# Substitutions in a nanobody against an NTF2 family protein

The target is a nuclear transport factor 2 (NTF2) family protein from Gammaproteobacteria. The site spans helices, strands and loops, and mixes hydrophobic side chains with polar and charged ones.

Target sequence: MQESEKLARAWIDGWNAGKPDDIPLATDFVHSSPFGTVSGREKYLDWVRPLAEKNVTSLKIIRTVSSDSESAIWFEMGTPNGVVQCCDWVKIERGKIIAINSFYDATNLRE

Starting nanobody (VHH) sequence: QVQLQESGGGLVAAGGSLRLSCAASGNIRKIIAVGWYRQAPGKERELVASINFLGFTDYADSVKGRFTISRDNAKNTVYLAMASLKPEDTAVYYCAAATTDSEFGDFEDEKYYNYWGQGTQVTVSS

Predicted starting complex, target first:
Amino acid sequence: MQESEKLARAWIDGWNAGKPDDIPLATDFVHSSPFGTVSGREKYLDWVRPLAEKNVTSLKIIRTVSSDSESAIWFEMGTPNGVVQCCDWVKIERGKIIAINSFYDATNLRE
Amino acid sequence: QVQLQESGGGLVAAGGSLRLSCAASGNIRKIIAVGWYRQAPGKERELVASINFLGFTDYADSVKGRFTISRDNAKNTVYLAMASLKPEDTAVYYCAAATTDSEFGDFEDEKYYNYWGQGTQVTVSS
């Protein structure tokens, strides 16, 4: 298993465990999603701790496609309103995740 | 611009039930969470319940098991079903919306709510 795939799976496993602080994120980590872009590991973790600890704990990995330094991970998120299909594009450097672009249907958030 | 209109408040006997409605209009596609807050005389405004765009809910300990927040996306309306009402639940109840203009994702924090309704009075008599 490539290191990029191992880190992408660790990203999902951290959410499922309700332990986002255990995910090996770089200090200058950048996360982009339908909610916008958050720069910095500490800012991102402050933003997501309530979601990870209480809400988003039911992620099921469907497929990965990986290169040496990137992994696209398709997963399903269980919610009270049903399953949401998600894809995260994960970039790594020196054993750490440096960036994620998260894609999912945010129709009730966008026009 | 998002407009929020509360309804369903009133006078009810202790042990009774009410359902509050929060109808949203305007640029509603920006809404990522809706919260119900309440303020009793002489007290600070407090979160009662919230629901985010994924359907996850949160409740104040004082109402857990008695109040239920839900959403009807077809009507762009969020409801607060209140059961087993107590005199301590007497307050003005406010609907609030967090939108994509927020830089933070913590929907329990009042400062992330950009739009507020005018409030509806709930009075629970003994």
């Amino acid at each position: 298993m490539q290191e990029s795939e191992k880190l992408a799976r660790a990203w999902i496993d951290g959410w499922n465990a309700g332990k986002p602080d255990d995910i090996p994120l770089a200090t200058d980590f950048v996360h982009s999603s339908p909610f916008g872009t958050v720069s910095g590991r500490e800012k991102y973790l402050d933003w997501v701790r309530p979601l990870a600890e209480k809400n988003v704990t039911s992620l099921k990995i469907i497929r990965t496609v990986s290169s040496d330094s990137e992994s696209a991970i398709w997963f399903e998120m269980g919610t009270p309103n049903g399953v949401v299909q998600c894809c995260d594009w994960v970039k790594i450097e020196r054993g750490k995740i440096i960036a994620i672009n998260s894609f999912y249907d945010a129709t009730n958030l966008r026009e | 611009q998002v407009q929020l209109q509360e309804s369903g408040g009133g006078l009810v006997a202790a042990g009774g039930s009410l359902r509050l409605s929060c109808a949203a209009s305007g640029n509603i596609r920006k809404i990522i969470a809706v919260g119900w807050y309440r303020q009793a005389p002489g007290k600070e405004r407090e979160l009662v319940a919230s629901i985010n765009f994924l359907g996850f809910t949160d409740y104040a300990d004082s109402v857990k098991g008695r109040f239920t927040i839900s959403r009807d996306n077809a009507k762009n309306t969020v409801y607060l079903a209140m059961a087993s009402l107590k005199p301590e639940d007497t307050a003005v109840y406010y609907c609030a919306a967090a939108t994509t203009d927020s830089e933070f994702g913590d929907f329990e924090d009042e400062k992330y709510y950009n739009y507020w309704g005018q409030g509806t009075q709930v009075t629970v008599s003994s």

Every structure and binding outcome here is computed, not measured. Numbering is sequential along each chain rather than by an antibody scheme. Each mutant is made from, and compared with, the parent sequence, meaning the best design so far.

## Mutant 1

Do p.Ile31Leu and p.Asn52Leu make this nanobody a better binder?

Prediction: No, a worse one. Binder Ile31 in CDR1 has no consistent target contact, and Asn52 in CDR2 only grazes target Leu51 and Asn55. The mutant cannot be placed reliably, and such faint contacts do not explain the loss.

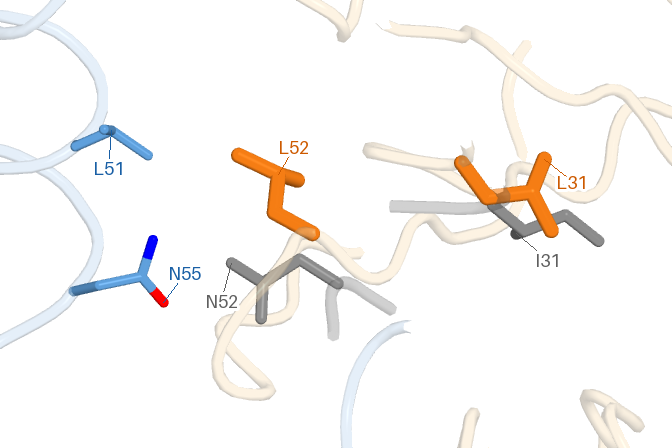
Substitutions p.Asn52Leu and p.Ile31Leu with target Leu51 and Asn55, showing old side chains in gray, new ones in orange and target residues in blue. Here and below, any dashes link polar atoms that lie close in one sampled model; the description keeps to bonds found in a majority of the models.

## Mutant 2

Which direction does binding move with p.Ile32Leu, p.Leu54Met and p.Phe104Leu?

Prediction: Downward. In the parent sequence, Ile32 rests on target Phe35, binder Leu54 meets target Met77, and CDR3's Phe104 skims target Trp47. No dependable complex emerges. All the replacements are hydrophobic, so shape may matter as well as greasiness.

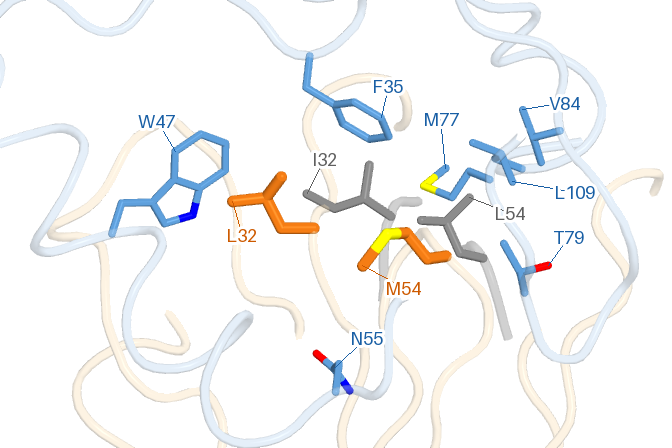
Substitutions p.Leu54Met and p.Ile32Leu with target Phe35, Trp47 and Met77.

## Mutant 3

Is binding preserved with p.Phe53Leu and p.Asp106Gly?

Prediction: Preserved and improved. CDR2's Phe53 lies against target Phe35 and Leu109, whereas leucine meets target Pro34, Phe35 and Ala106. In CDR3, glycine gives up aspartate's faint touch on target Pro50.

The nanobody shifts, bringing its Asn52 and Leu54 onto target Phe35, the latter also reaching target Tyr104. Binder Phe56 leaves target Asn55, and binder Glu108 loses its salt bridge to target Lys54. Smaller side chains may let CDR2 settle more snugly. Both substitutions enter the parent sequence.

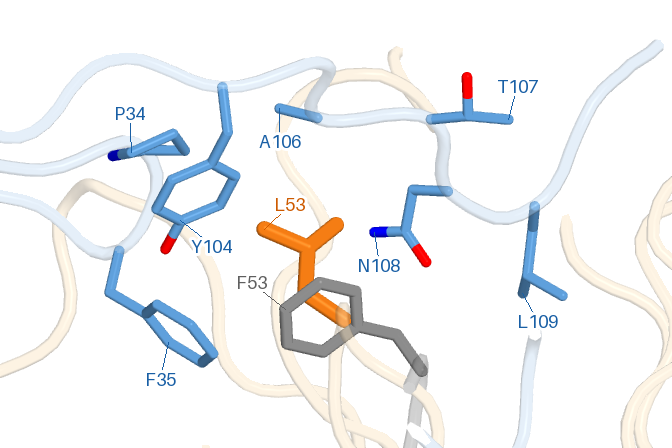
Substitution p.Phe53Leu with target Pro34, Phe35, Ala106 and Leu109.

## Mutant 4

What do p.Asp58Gly and p.Phe104Lys do to affinity?

Prediction: They reduce it sharply. Binder Asp58 normally leans on target Lys54, while binder Phe104 covers target Phe35 through Val38 and Trp47. The mutant has no reliable placement. Removing an acid beside a lysine could be costly, as could putting a charge on a largely nonpolar patch.

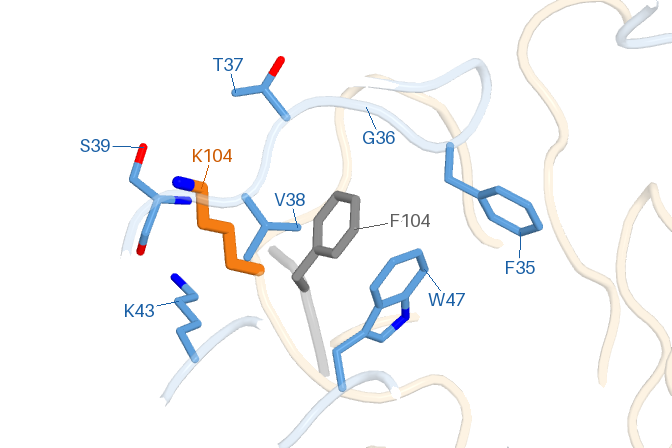
Substitution p.Phe104Lys, overlaid on the parent pose, with target Phe35, Val38 and Trp47.

## Mutant 5

Do p.Leu54Val and p.Gly55Arg make a better binder?

Prediction: No, a far worse one. Binder Leu54 nestles among target Phe35, Met77, Thr79 and Tyr104, with a backbone hydrogen bond to target Asn81. Binder Gly55 brushes target Pro80 and Asn81. The mutant's position is uncertain, but valine may be too short, or arginine too bulky.

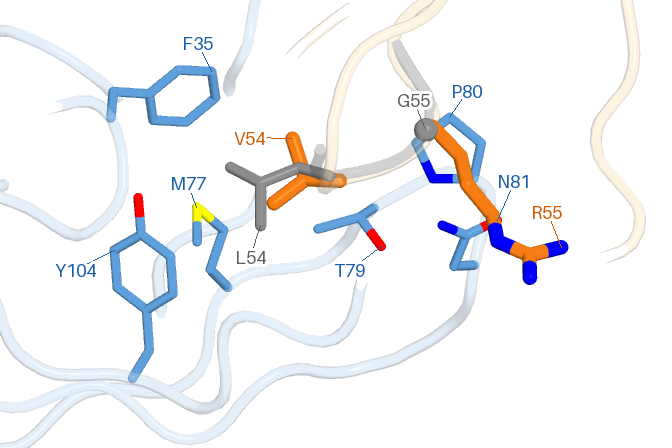
Substitutions p.Leu54Val and p.Gly55Arg, overlaid on the parent pose, with target Met77, Pro80 and Asn81.

## Mutant 6

Which way does binding move with p.Leu54Phe and p.Phe56Val?

Prediction: Steeply downward. In the parent sequence, Leu54 fills its hydrophobic niche while Phe56 lies across target Val56, Thr79 and Pro80. No convincing complex results. A ring may crowd the niche, while valine may leave the neighbouring surface uncovered.

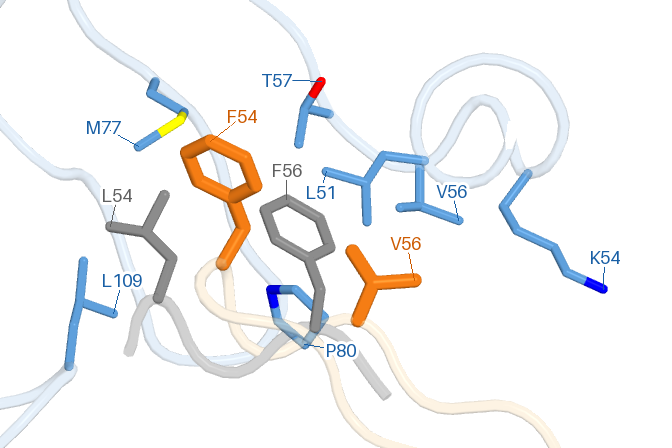
Substitutions p.Leu54Phe and p.Phe56Val with target Val56, Met77 and Pro80.

## Mutant 7

Is binding preserved with p.Ile31Leu and p.Leu54Asp?

Prediction: No, it is greatly reduced. Binder Ile31 has no regular partner, so suspicion falls on replacing Leu54 with a carboxylate, which is costly to bury beside target Phe35 and Met77. The mutant yields no trustworthy structure to check this against.

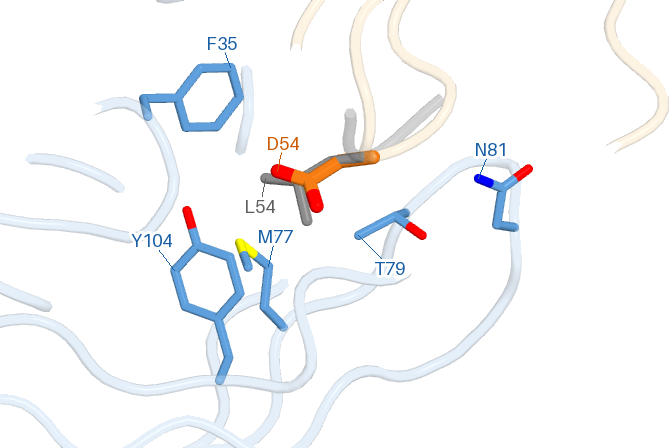
Substitution p.Leu54Asp, overlaid on the parent pose, with target Phe35, Met77 and Tyr104.

## Mutant 8

What do p.Asn52Asp and p.Gly106Pro do to affinity?

Prediction: They raise it. Binder Asp52 keeps asparagine's contact with target Phe35, and proline reaches target Trp47 where glycine had no steady partner. Binder Glu103 gains a salt bridge to target Lys43, binder Phe107 meets target Phe35, and binder Phe56 trades target Val56 for Asn55. Proline may stiffen CDR3 usefully, though its effect is not isolated. Both substitutions carry forward.

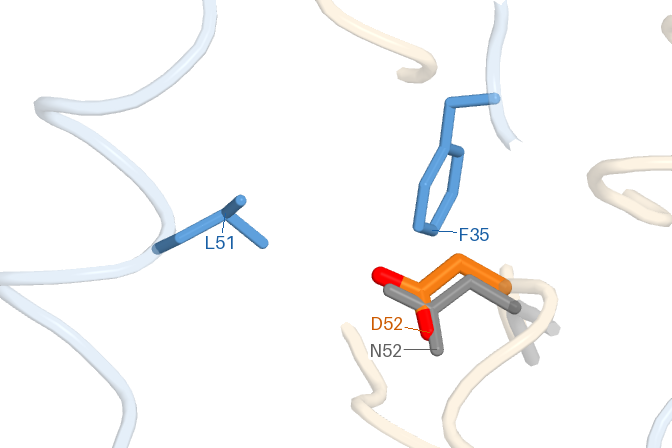
Substitution p.Asn52Asp with target Phe35 and Leu51.

## Mutant 9

Do p.Arg29Tyr and p.Gly55Asn make a better binder?

Prediction: No, a much worse one. CDR1 position 29 keeps its backbone hydrogen bond to target Arg110. The new asparagine presses on target Pro80 and Asn81, which glycine only grazes, and hydrogen-bonds to the latter. These added contacts do not explain the loss; perhaps the CDR2 turn needs glycine's backbone freedom.

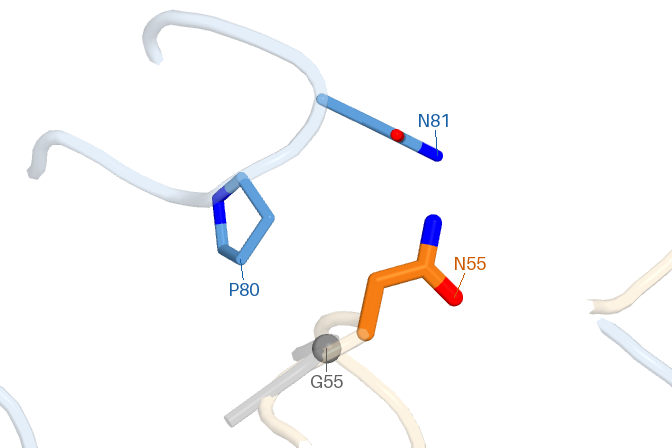
Substitution p.Gly55Asn with target Pro80 and Asn81.

## Mutant 10

Which direction does binding move with p.Leu53Ser and p.Pro106Asn?

Prediction: Far downward. In the parent sequence, Leu53 touches target Pro34, Phe35, Ala106, Leu109 and Arg110, and binder Pro106 sits against target Trp47. The mutant finds no clear position. Small polar residues probably replace this nonpolar packing poorly.

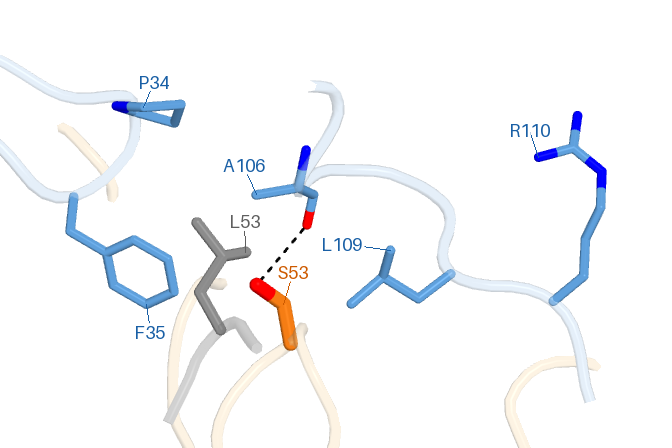
Substitution p.Leu53Ser with target Pro34, Phe35 and Leu109.

## Mutant 11

Is binding preserved with p.Ile32Ala, p.Ala33Val and p.Phe104Pro?

Prediction: Preserved and greatly improved. CDR1 position 32 stays on target Phe35 despite shrinking, and the enlarged position 33 now joins it. Binder Pro104 retains phenylalanine's contacts with target Phe35, Gly36, Val38 and Trp47, though not Thr37.

Binder Thr100 and Glu103 gain packing against target Phe35 and Val38 respectively, and binder Leu54 adds a backbone hydrogen bond to target Thr79. Binder Arg29 loses its bond to target Arg110, and binder Phe107 leaves target Phe35. Together the substitutions may improve the fit around that ring, and all three enter the parent sequence.

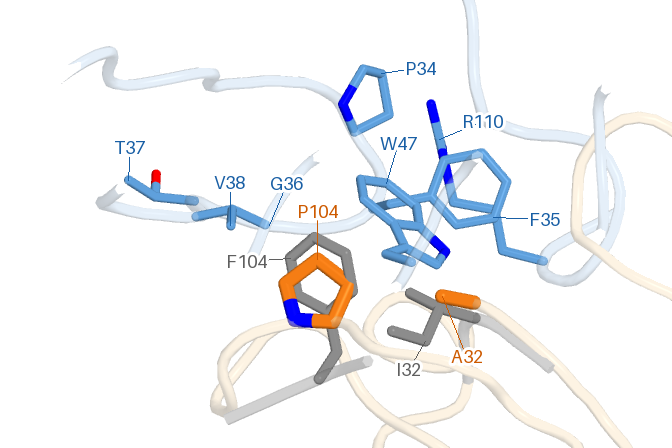
Substitutions p.Phe104Pro and p.Ile32Ala with target Phe35, Val38 and Trp47.

## Mutant 12

What do p.Phe56Val and p.Phe107Leu do to affinity?

Prediction: They reduce it severely. Binder Phe56 normally covers target Asn55, Thr79 and Pro80, and binder Phe107 meets target Trp47. The mutant cannot be positioned with confidence. Smaller aliphatic groups may lack the reach of one or both rings.

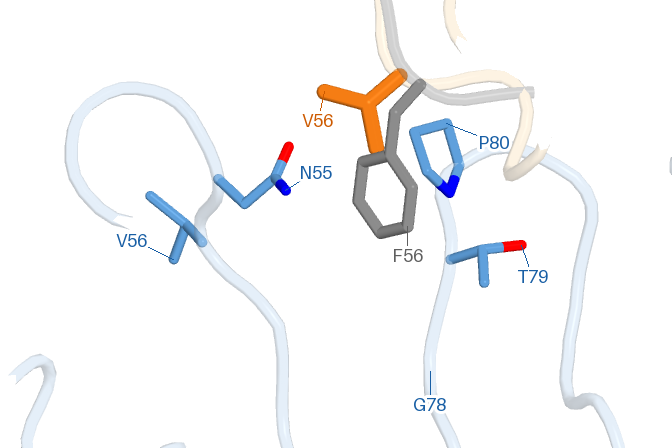
Substitution p.Phe56Val with target Asn55, Thr79 and Pro80.

## Mutant 13

Do p.Gly55Arg and p.Gly105Phe make a better binder?

Prediction: No, a far worse one. Binder Gly55 lightly touches target Pro80 and Asn81, as binder Gly105 does target Trp47. No reliable complex emerges, possibly because large side chains clash or distort these loops.

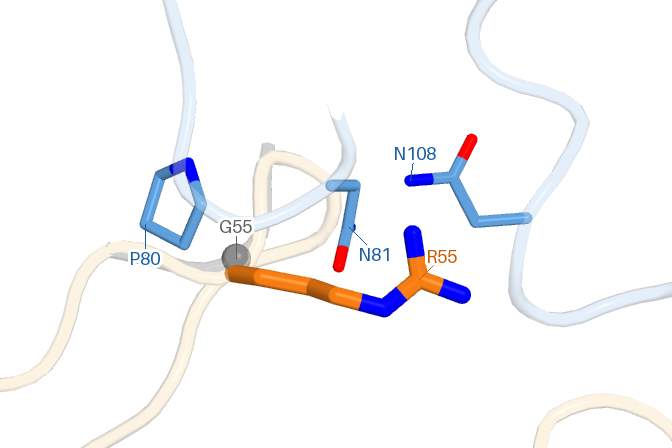
Substitution p.Gly55Arg, overlaid on the parent pose, with target Pro80, Asn81 and Asn108.

## Mutant 14

Which way does binding move with p.Asp101Glu, p.Phe107Tyr and p.Lys111Ser?

Prediction: Upward. CDR3 positions 101 and 111 have no lasting target contact before or after, while the ring at 107 moves from target Trp47 to Leu51. Binder Thr100 gains target Gly36, binder Pro106 leaves target Trp47, and binder Leu54 loses its hydrogen bond to target Thr79. This mixed exchange does not clearly explain the gain. All three substitutions carry forward.

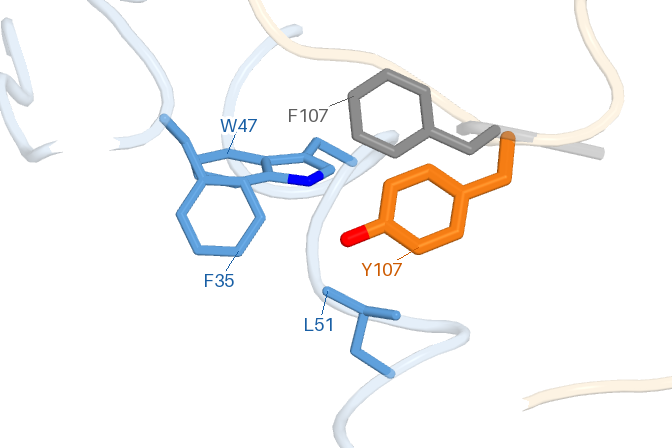
Substitution p.Phe107Tyr with target Phe35, Trp47 and Leu51.

## Mutant 15

Is binding preserved with p.Ile28Ala, p.Leu54Phe and p.Phe56Leu?

Prediction: No, it is greatly reduced. Binder Ile28 only skims target Leu109, whereas binder Leu54 and Phe56 grip the surface around target Thr79. The mutant shifts, and none of its new residues holds a steady contact, suggesting that CDR2 no longer fits.

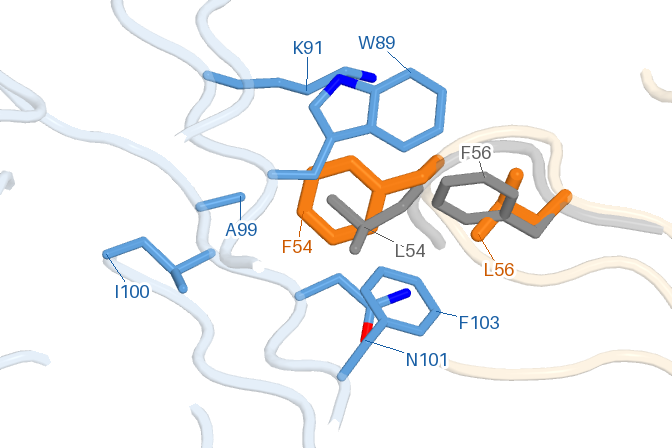
Substitutions p.Leu54Phe and p.Phe56Leu, with the parent overlaid on the mutant pose, and target Trp89, Ile100 and Phe103.

## Mutant 16

What do p.Ile31Ala, p.Asp52Gly and p.Leu54Arg do to affinity?

Prediction: They reduce it sharply. In the parent sequence, Ile31 grazes target Leu109, and binder Asp52 and Leu54 both meet target Phe35. The mutant's placement is unresolved. A long, charged arginine in leucine's hydrophobic niche is a plausible cause, though the other substitutions may contribute.

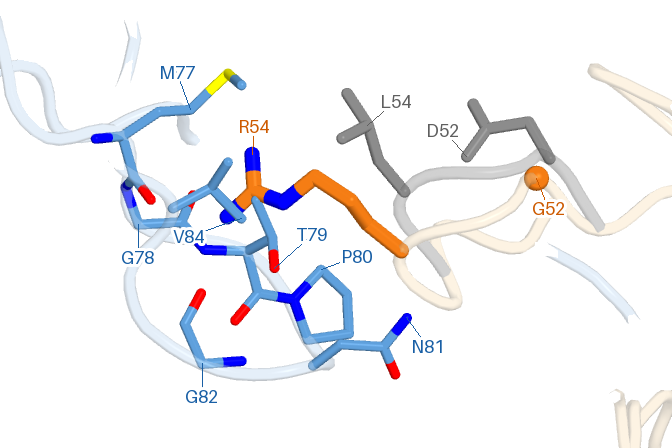
Substitutions p.Leu54Arg and p.Asp52Gly, overlaid on the parent pose, with target Met77, Thr79 and Asn81.

## What this target wants from a binder

The best design overall is mutant 14, predicted to bind far better than the start, with a confidently modelled interface. It accumulates p.Ile32Ala, p.Ala33Val, p.Asn52Asp, p.Phe53Leu, p.Asp101Glu, p.Phe104Pro, p.Asp106Pro, p.Phe107Tyr and p.Lys111Ser.

Final sequence: QVQLQESGGGLVAAGGSLRLSCAASGNIRKIAVVGWYRQAPGKERELVASIDLLGFTDYADSVKGRFTISRDNAKNTVYLAMASLKPEDTAVYYCAAATTESEPGPYEDESYYNYWGQGTQVTVSS

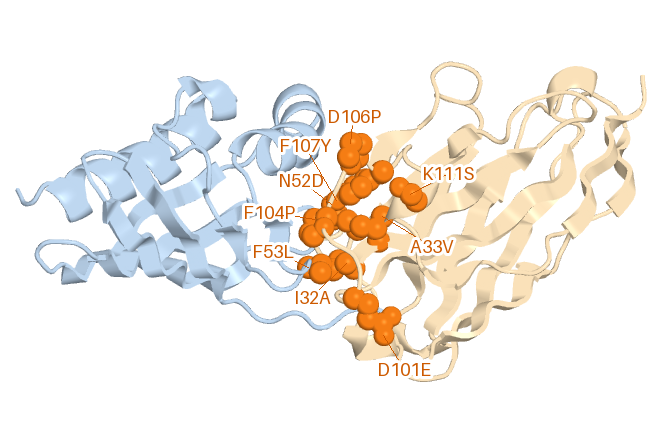
The whole final complex, with the target pale blue, the binder pale orange and side chains that differ from the start as orange spheres.

The predictions favor surrounding target Phe35 with compact side chains: binder Ala32, Val33, Asp52, Leu53, Leu54, Thr100 and Pro104. In CDR2, they favor keeping leucine at 54, glycine at 55 and phenylalanine at 56, facing target Met77 through Asn81. In CDR3, they favor prolines at 104 and 106, against target Trp47 and Asp46 respectively, and tyrosine at 107 against target Leu51. Acidic binder residues Asp58 and Glu103 add salt bridges to target Lys54 and Lys43.

The predictions argue against charge at binder positions 54 and 104, serine at 53, larger residues at 55 and smaller aliphatic ones at 56. Even hydrophobic replacements for binder Leu54 appear only in mutants predicted to bind worse. Because every mutant combines substitutions, these preferences for individual positions remain inferences.